# Editing a minibinder against a single-stranded DNA-binding protein

The target is a single-stranded DNA-binding protein from the yeast family Trichomonascaceae. The binding site spans several β-strands and adjoining loops, where charged, polar and aromatic side chains lie close together.

Target sequence: MLKTFARSFSSTSKRADLAKFTAIGRIGSDIEISTSKNNVQYVRYPLAVQTTKSETSWFNITVFDERAIDFMSQYLNRGSTVYVEADASMSNYTSTAGENRHSLQLVQSTISPIIYRNKREDVEGEANAEA

The binder has 65 residues and meets the site mainly through its second and third helices.

Starting sequence: SLEEEYAPLLNESERRAFNSQLKEDRRELEEEGYDEEEFEREYNKYVRSFALGILDDRERREANQ

In silico complex, binder last:
Amino acid sequence: MLKTFARSFSSTSKRADLAKFTAIGRIGSDIEISTSKNNVQYVRYPLAVQTTKSETSWFNITVFDERAIDFMSQYLNRGSTVYVEADASMSNYTSTAGENRHSLQLVQSTISPIIYRNKREDVEGEANAEA
Amino acid sequence: SLEEEYAPLLNESERRAFNSQLKEDRRELEEEGYDEEEFEREYNKYVRSFALGILDDRERREANQ
């Protein structure tokens, strides 16, 4: 028996719990790279998933993987259709009104483009006009 | 404010999604420790970008009807 085969057996026990989010949707905002106070680059974007003929669900996705960030910033734009996998968890916090709140955290693990969209240029030209 | 400029363009359910997302964005940006000017600049990027995304999604849905 090969070492790789034996290693596969032992690895099974480390994945007893799993929480994955998968979806096909549109990128709902421009791709903006942010930097945390710890100098970690990340992207956050809403993913638009149509749930009925007239309703869209919006899922907030966070991306830390440098290769994914580079790819998304270069090739994907608002309105691109993508397949996304994310690791799912719940974050608990207290709102400014003192209410306990629960937020679904989705950290992207995979993104695959389905339909590319061209970047819209009108925003940059308007910013340069200087009011 | 930029929120006030975009909000009238959105229908009720879109406005709920807009407000919910912006609350989360605000909370995350507050954790980054920006000064007031930097915070407003970063926050307004999310406001504009997401508002346009909502309107693009409406256009797509209506075109596919």

All structures and binding outcomes here come from computation, and none has been measured. Each trial edits the parent, meaning the best design up to that point.

## Trial 1: Arg48Val, Phe50Leu and Asp56Lys

In binder helix 3, Arg48 has no steady partner, Phe50 rests against target Pro46 and Trp58, and Asp56 forms salt bridges with target Arg78 and Arg120. Changing them to valine, leucine and lysine is predicted to impair binding severely. No reliable pose emerges, so new contacts cannot be assigned. Lysine may repel the arginines, but the three effects cannot be separated.

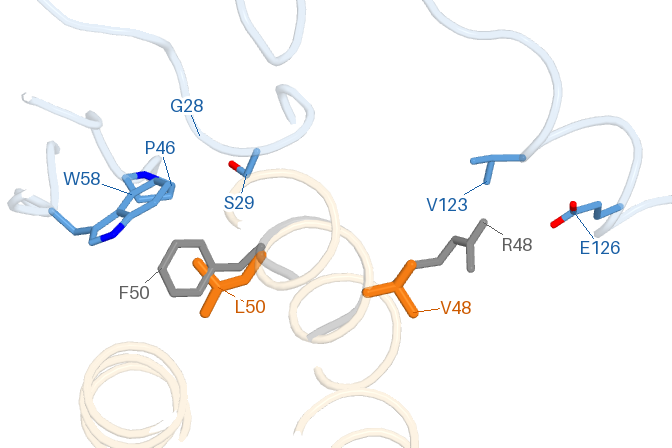
Arg48Val and Phe50Leu overlaid on the parent's pose near target Pro46 and Trp58, with old side chains gray, new ones orange and target residues blue. Dashes in these pictures mark polar contacts in a single prediction; the discussion ignores those that don't recur across predictions.

## Trial 2: Arg60Tyr

Binder Arg60, in helix 3, hydrogen-bonds to target Gln50 and lies against the similarly charged target Arg26. With tyrosine here, predicted affinity is higher, and this design becomes the parent. Tyrosine loses the hydrogen bond but stays against Arg26, probably preserving useful contact without the repulsion.

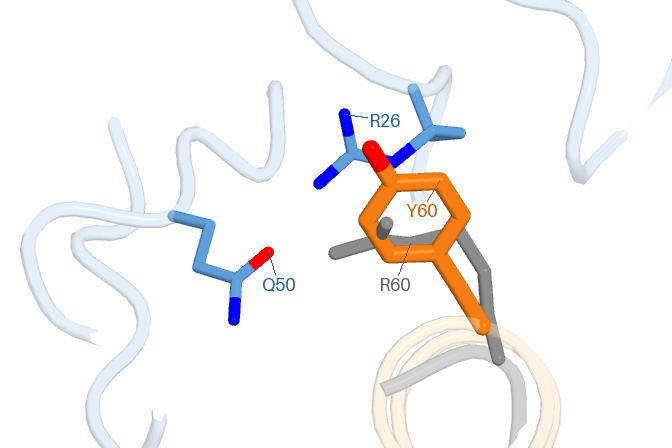
Arg60Tyr beside target Arg26 and Gln50.

## Trial 3: Glu24Gln, Arg27Gln and Glu28Phe

In binder helix 2, Glu24 pairs with target Arg44 and hydrogen-bonds to target Ser103, Arg27 touches target Tyr93, and Glu28 lies against target Arg44. Together, the edits are predicted to improve binding, and all three are carried forward.

Gln24 now hydrogen-bonds to target Asn60, Gln27 meets target Arg101, and Phe28 settles against target Met1, Tyr42 and Arg44. Binder Glu30, Glu31 and Tyr34 also gain contacts. A ring plausibly suits the flat faces of tyrosine and arginine, although this trial alone cannot credit any single edit.

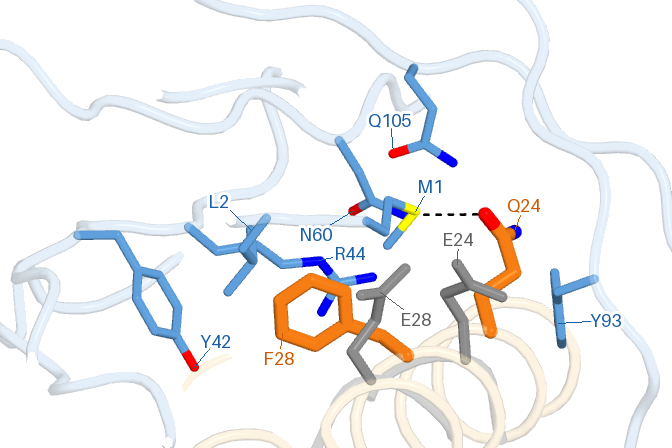
Glu28Phe and Glu24Gln with target Met1, Tyr42, Arg44 and Asn60.

## Trial 4: Gln21Ala

Binder Gln21, in helix 2, hydrogen-bonds to target Asn60. Shortening it to alanine lowers predicted affinity, so the parent stays. The methyl group hardly reaches Asn60, suggesting a cost from losing the bond, leaving space unfilled, or both.

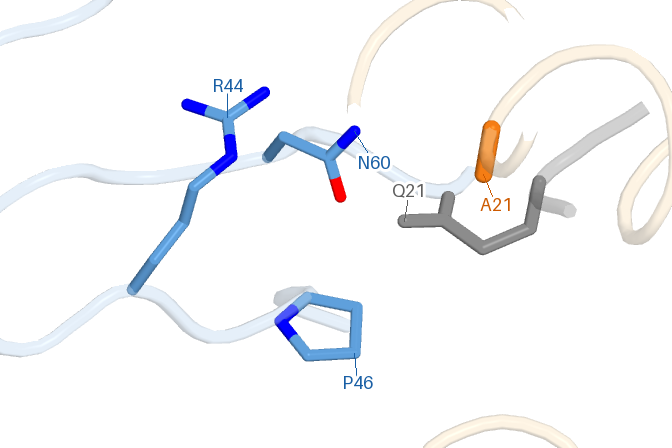
Gln21Ala near target Arg44, Pro46 and Asn60.

## Trial 5: Glu59Ala

Glu59, in binder helix 3, forms salt bridges with target Arg117 and Arg120. Alanine leaves predicted affinity about the same and is not adopted. It has no steady target contact, so the bridges seem to contribute little, perhaps because water competes for these charges.

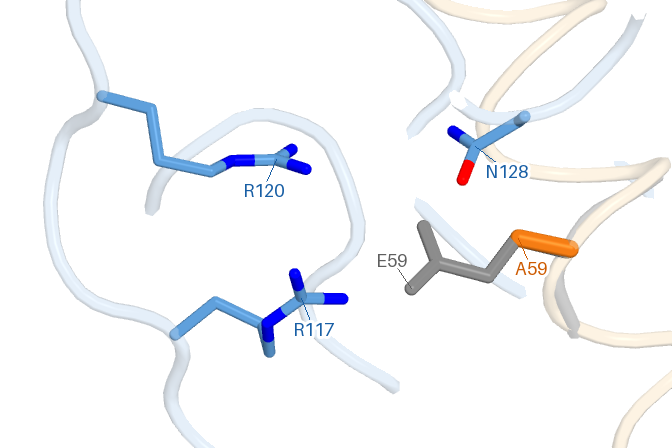
Glu59Ala with target Arg117 and Arg120.

## Trial 6: Tyr34Trp

From a binder loop, Tyr34 hydrogen-bonds to target Tyr42 and the backbone of target Thr35. Tryptophan is predicted to impair binding, and tyrosine stays. The larger ring only grazes target Thr35, Lys37 and Tyr42, and its bulk apparently cannot replace tyrosine's hydrogen bonds.

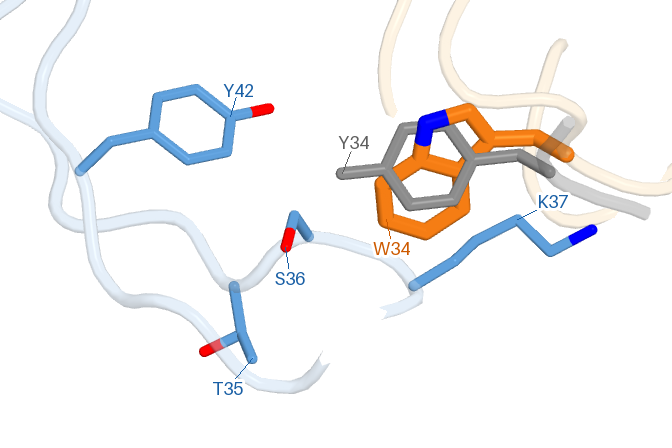
Tyr34Trp beside target Thr35, Lys37 and Tyr42.

## Trial 7: Asp25Glu, Phe28Met and Ser49Ile

Binder Asp25 pairs with target Arg44, while Phe28 contacts target Met1, Tyr42 and Arg44. In binder helix 3, Ser49 touches target Ser29 and hydrogen-bonds to the backbone of target Asp30. Predicted affinity is much lower with these edits, and none is kept.

The pose shifts. Glu25 retains the salt bridge, Met28 meets target Arg44 and Gln105, and Ile49 touches Ser29 without the backbone bond. Binder Gln24, Glu38 and Leu52 also lose contacts. Removing the ring or the hydroxyl could unsettle the fit, but neither is tested alone here.

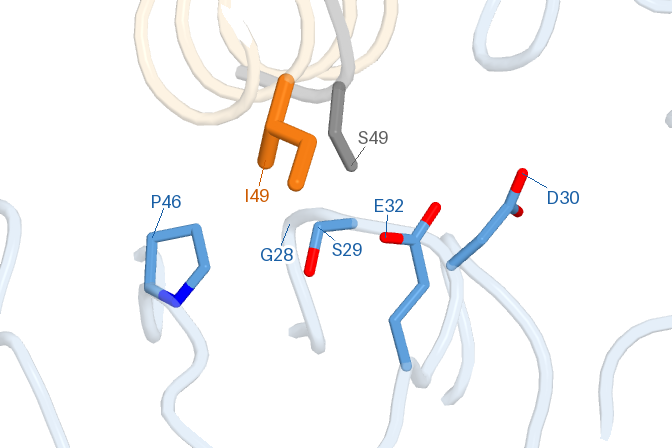
Ser49Ile near target Ser29 and Asp30.

## Trial 8: Asp56Leu

Binder Asp56 lies against target Arg78 and forms salt bridges with it and target Arg120. The edit to leucine is predicted to impair binding and is dropped. Leucine still touches Arg78 but cannot pair with either arginine, which suggests that negative charge matters here.

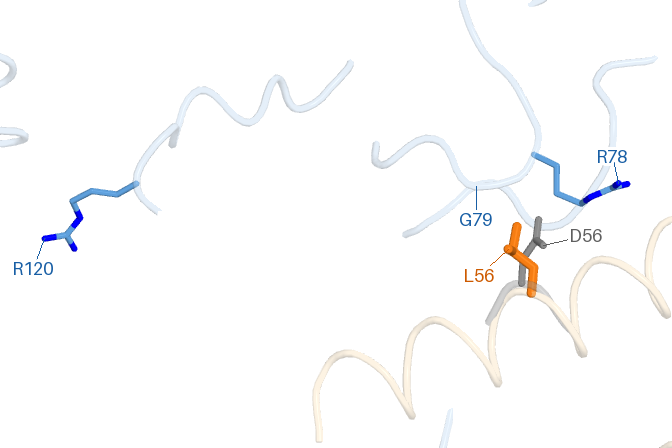
Asp56Leu with target Arg78 and Arg120.

## Trial 9: Asp57Leu

Asp57, in binder helix 3, contacts target Thr56 and Trp58 and hydrogen-bonds to the threonine. Predicted affinity falls sharply with leucine, so aspartate remains. Leucine touches Trp58 but loses Thr56, and contacts gained elsewhere do not compensate. The site probably needs a small polar partner for that threonine.

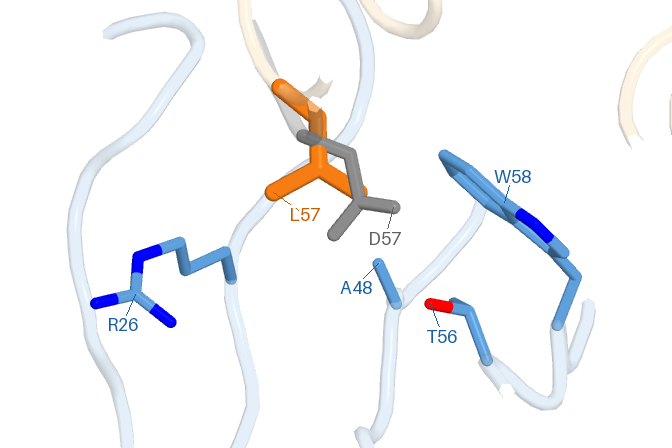
Asp57Leu beside target Thr56 and Trp58.

## Trial 10: Phe28Glu

This edit restores the starting glutamate where binder Phe28 meets target Met1, Tyr42 and Arg44. It is predicted to impair binding greatly, and the parent is unchanged. Glutamate forms a salt bridge with Arg44 but gives up the ring's broader contact. This isolates position 28 as important and suggests that covering the patch matters more than matching its charge.

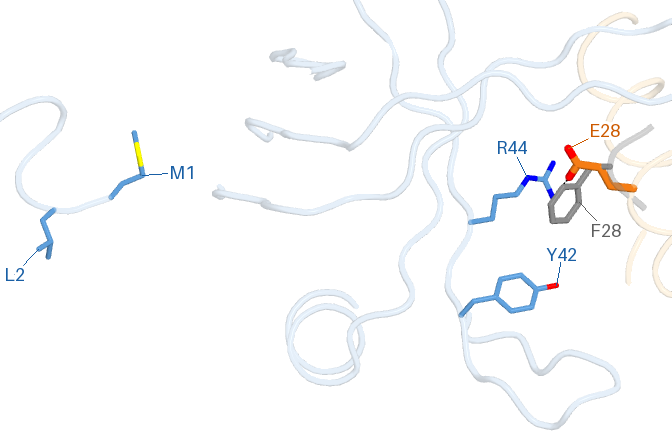
Phe28Glu with target Met1, Tyr42 and Arg44.

## Trial 11: Tyr60Phe

Binder Tyr60 rests against target Arg26, and phenylalanine removes only its hydroxyl. Predicted affinity is essentially unchanged, so tyrosine stays. The new ring keeps the arginine contact, implying that the hydroxyl is dispensable.

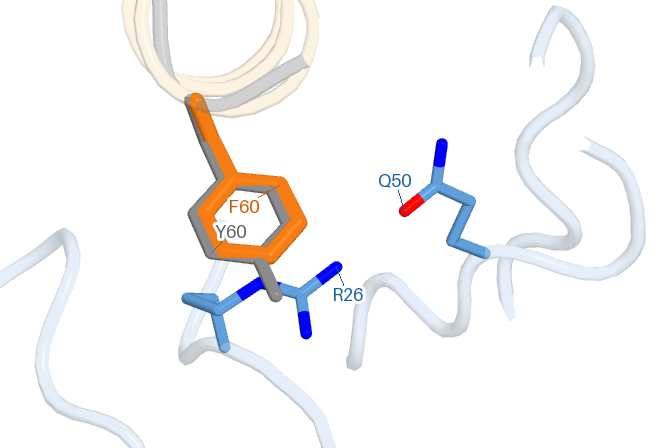
Tyr60Phe near target Arg26 and Gln50.

## Trial 12: Glu59Gln

Binder Glu59, the partner of target Arg117 and Arg120, becomes a neutral residue of similar size. The edit has little effect on predicted binding and is not retained. Glutamine makes no lasting target contact. As with alanine, these salt bridges appear optional.

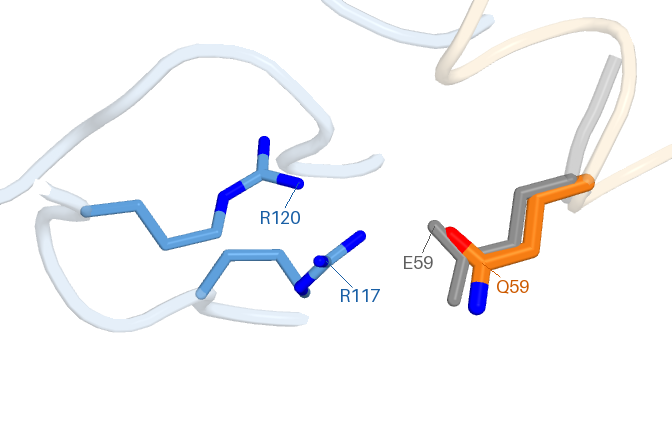
Glu59Gln with target Arg117 and Arg120.

## Trial 13: Glu30Lys

Glu30, in binder helix 2, hydrogen-bonds to target Thr96. Reversing its charge leaves predicted affinity about level, and the parent stands. Lysine only brushes Thr96, so that bond seems to be worth little. Its loss in other trials is therefore unlikely to explain their outcomes.

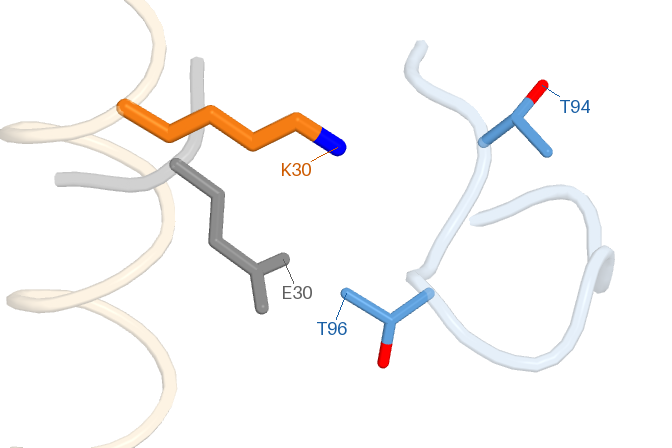
Glu30Lys beside target Thr94 and Thr96.

## Trial 14: Phe50Met

Binder Phe50 sits against target Pro46 and Trp58. Methionine gives similar predicted affinity and is not carried forward. It reaches both residues, although binder Ser49 loses its contacts. A flexible hydrophobic chain can apparently stand in for the ring here.

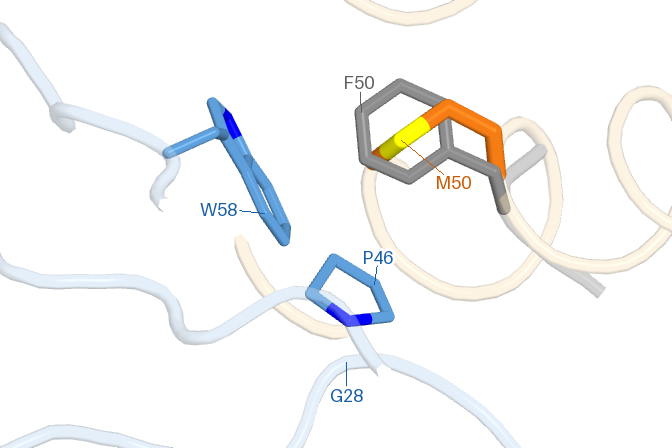
Phe50Met with target Pro46 and Trp58.

## Trial 15: Phe28Gln

Glutamine replaces binder Phe28, which touches target Met1, Tyr42 and Arg44. Predicted affinity is lower, and phenylalanine is kept. Of those partners, glutamine retains only Arg44. With both neutral and charged polar replacements falling short, the broad nonpolar ring is the likely advantage.

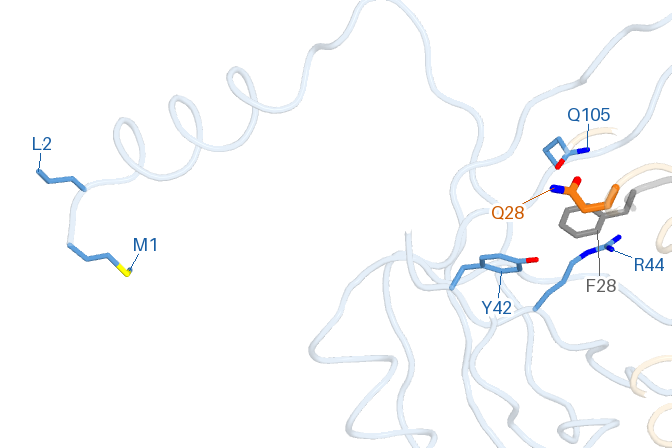
Phe28Gln near target Met1, Tyr42 and Arg44.

## Trial 16: Lys45Ile

Lys45, in binder helix 3, lies along target Glu32 and forms a salt bridge with it. Isoleucine is predicted to impair binding, so lysine remains. The new side chain still touches Glu32 but offers no countercharge, which probably accounts for the loss.

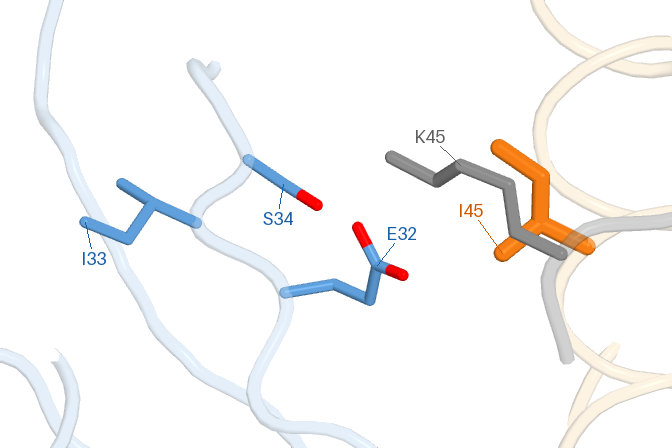
Lys45Ile beside target Glu32, Ile33 and Ser34.

## Trial 17: Tyr60Trp

This edit enlarges the ring of binder Tyr60, which contacts target Arg26. Predicted binding hardly changes, and the parent is retained. Tryptophan reaches target Gln50 as well as Arg26, to no evident benefit. All three aromatic residues behave alike, consistent with a shared advantage of touching Arg26 without repelling it.

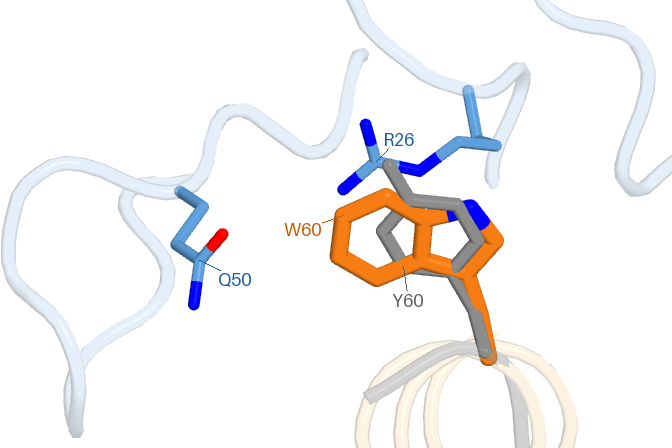
Tyr60Trp with target Arg26 and Gln50.

## Trial 18: Gln21Met

Methionine replaces binder Gln21, a hydrogen-bond partner of target Asn60. The edit is predicted to improve binding and enters the parent. Methionine nestles against target Pro46, Trp58, Phe59 and Asn60. Binder Phe28, Tyr46 and Ile54 also gain contacts with target Thr62, Asn60 and Trp58, respectively. Alanine and methionine both give up glutamine's bond, so filling this largely hydrophobic space is probably what separates them.

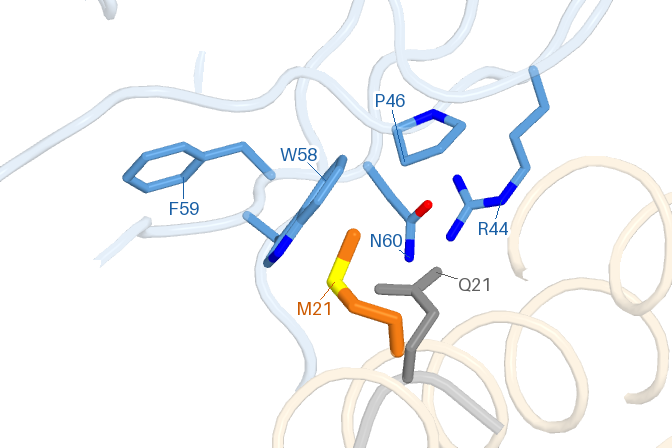
Gln21Met among target Pro46, Trp58, Phe59 and Asn60.

## Trial 19: Gln24Asn

Binder Gln24 hydrogen-bonds to target Asn60, and asparagine shortens it by one carbon. Predicted affinity stays about the same, so glutamine is kept. Asparagine maintains that bond, lies against Asn60 and adds a hydrogen bond to target Arg44. The contacts do not explain why no gain follows.

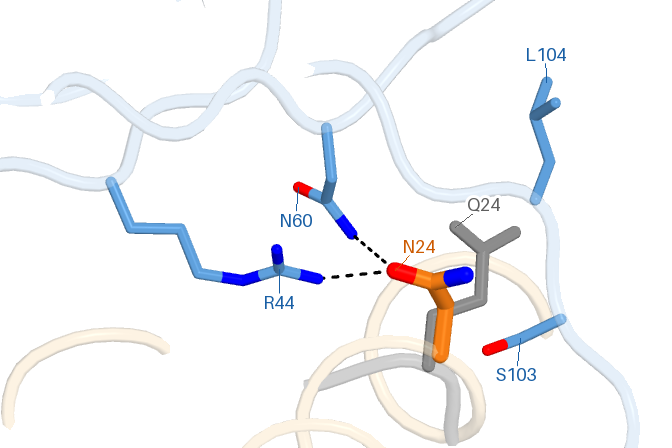
Gln24Asn near target Arg44 and Asn60.

## The final design

The best design comes from trial 18 and carries Gln21Met, Glu24Gln, Arg27Gln, Glu28Phe and Arg60Tyr. Its predicted affinity is much higher than that of the starting design, and its interface is modelled with confidence.

Final sequence: SLEEEYAPLLNESERRAFNSMLKQDRQFLEEEGYDEEEFEREYNKYVRSFALGILDDREYREANQ

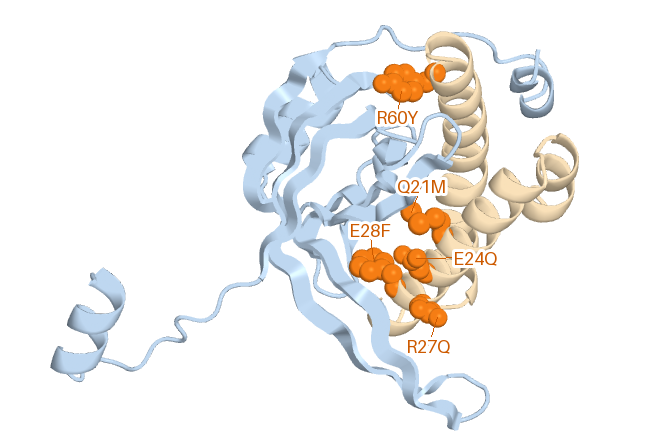
The final complex, with the target pale blue, the binder pale orange and side chains that differ from the start shown as orange spheres.

## What this target wants from a binder

The predictions favor substantial nonpolar side chains over the target's strands. Binder position 28 does best with phenylalanine against target Tyr42 and Arg44. Methionine at binder position 21, together with phenylalanine or methionine at 50, covers target Pro46 and Trp58. At binder position 60, an uncharged aromatic ring suits target Arg26.

Around these patches, the predictions favor particular polar pairings: binder Asp57 with target Thr56, binder Asp56 with target Arg78, and binder Tyr34 with target Thr35 and Tyr42. Lysine is preferred to isoleucine at binder position 45, although its bridge to target Glu32 is not among the final model's contacts. Binder positions 30 and 59 tolerate the replacements tried, and 24 accepts either amide.

The predictions argue against a positive charge beside target Arg26, a very small residue at binder position 21, glutamate or glutamine at 28, tryptophan at 34, and aliphatic replacements at 45, 56 or 57. A greasier side chain is expected to help where it finds a complementary surface, and to hurt where it only takes away a useful polar partner.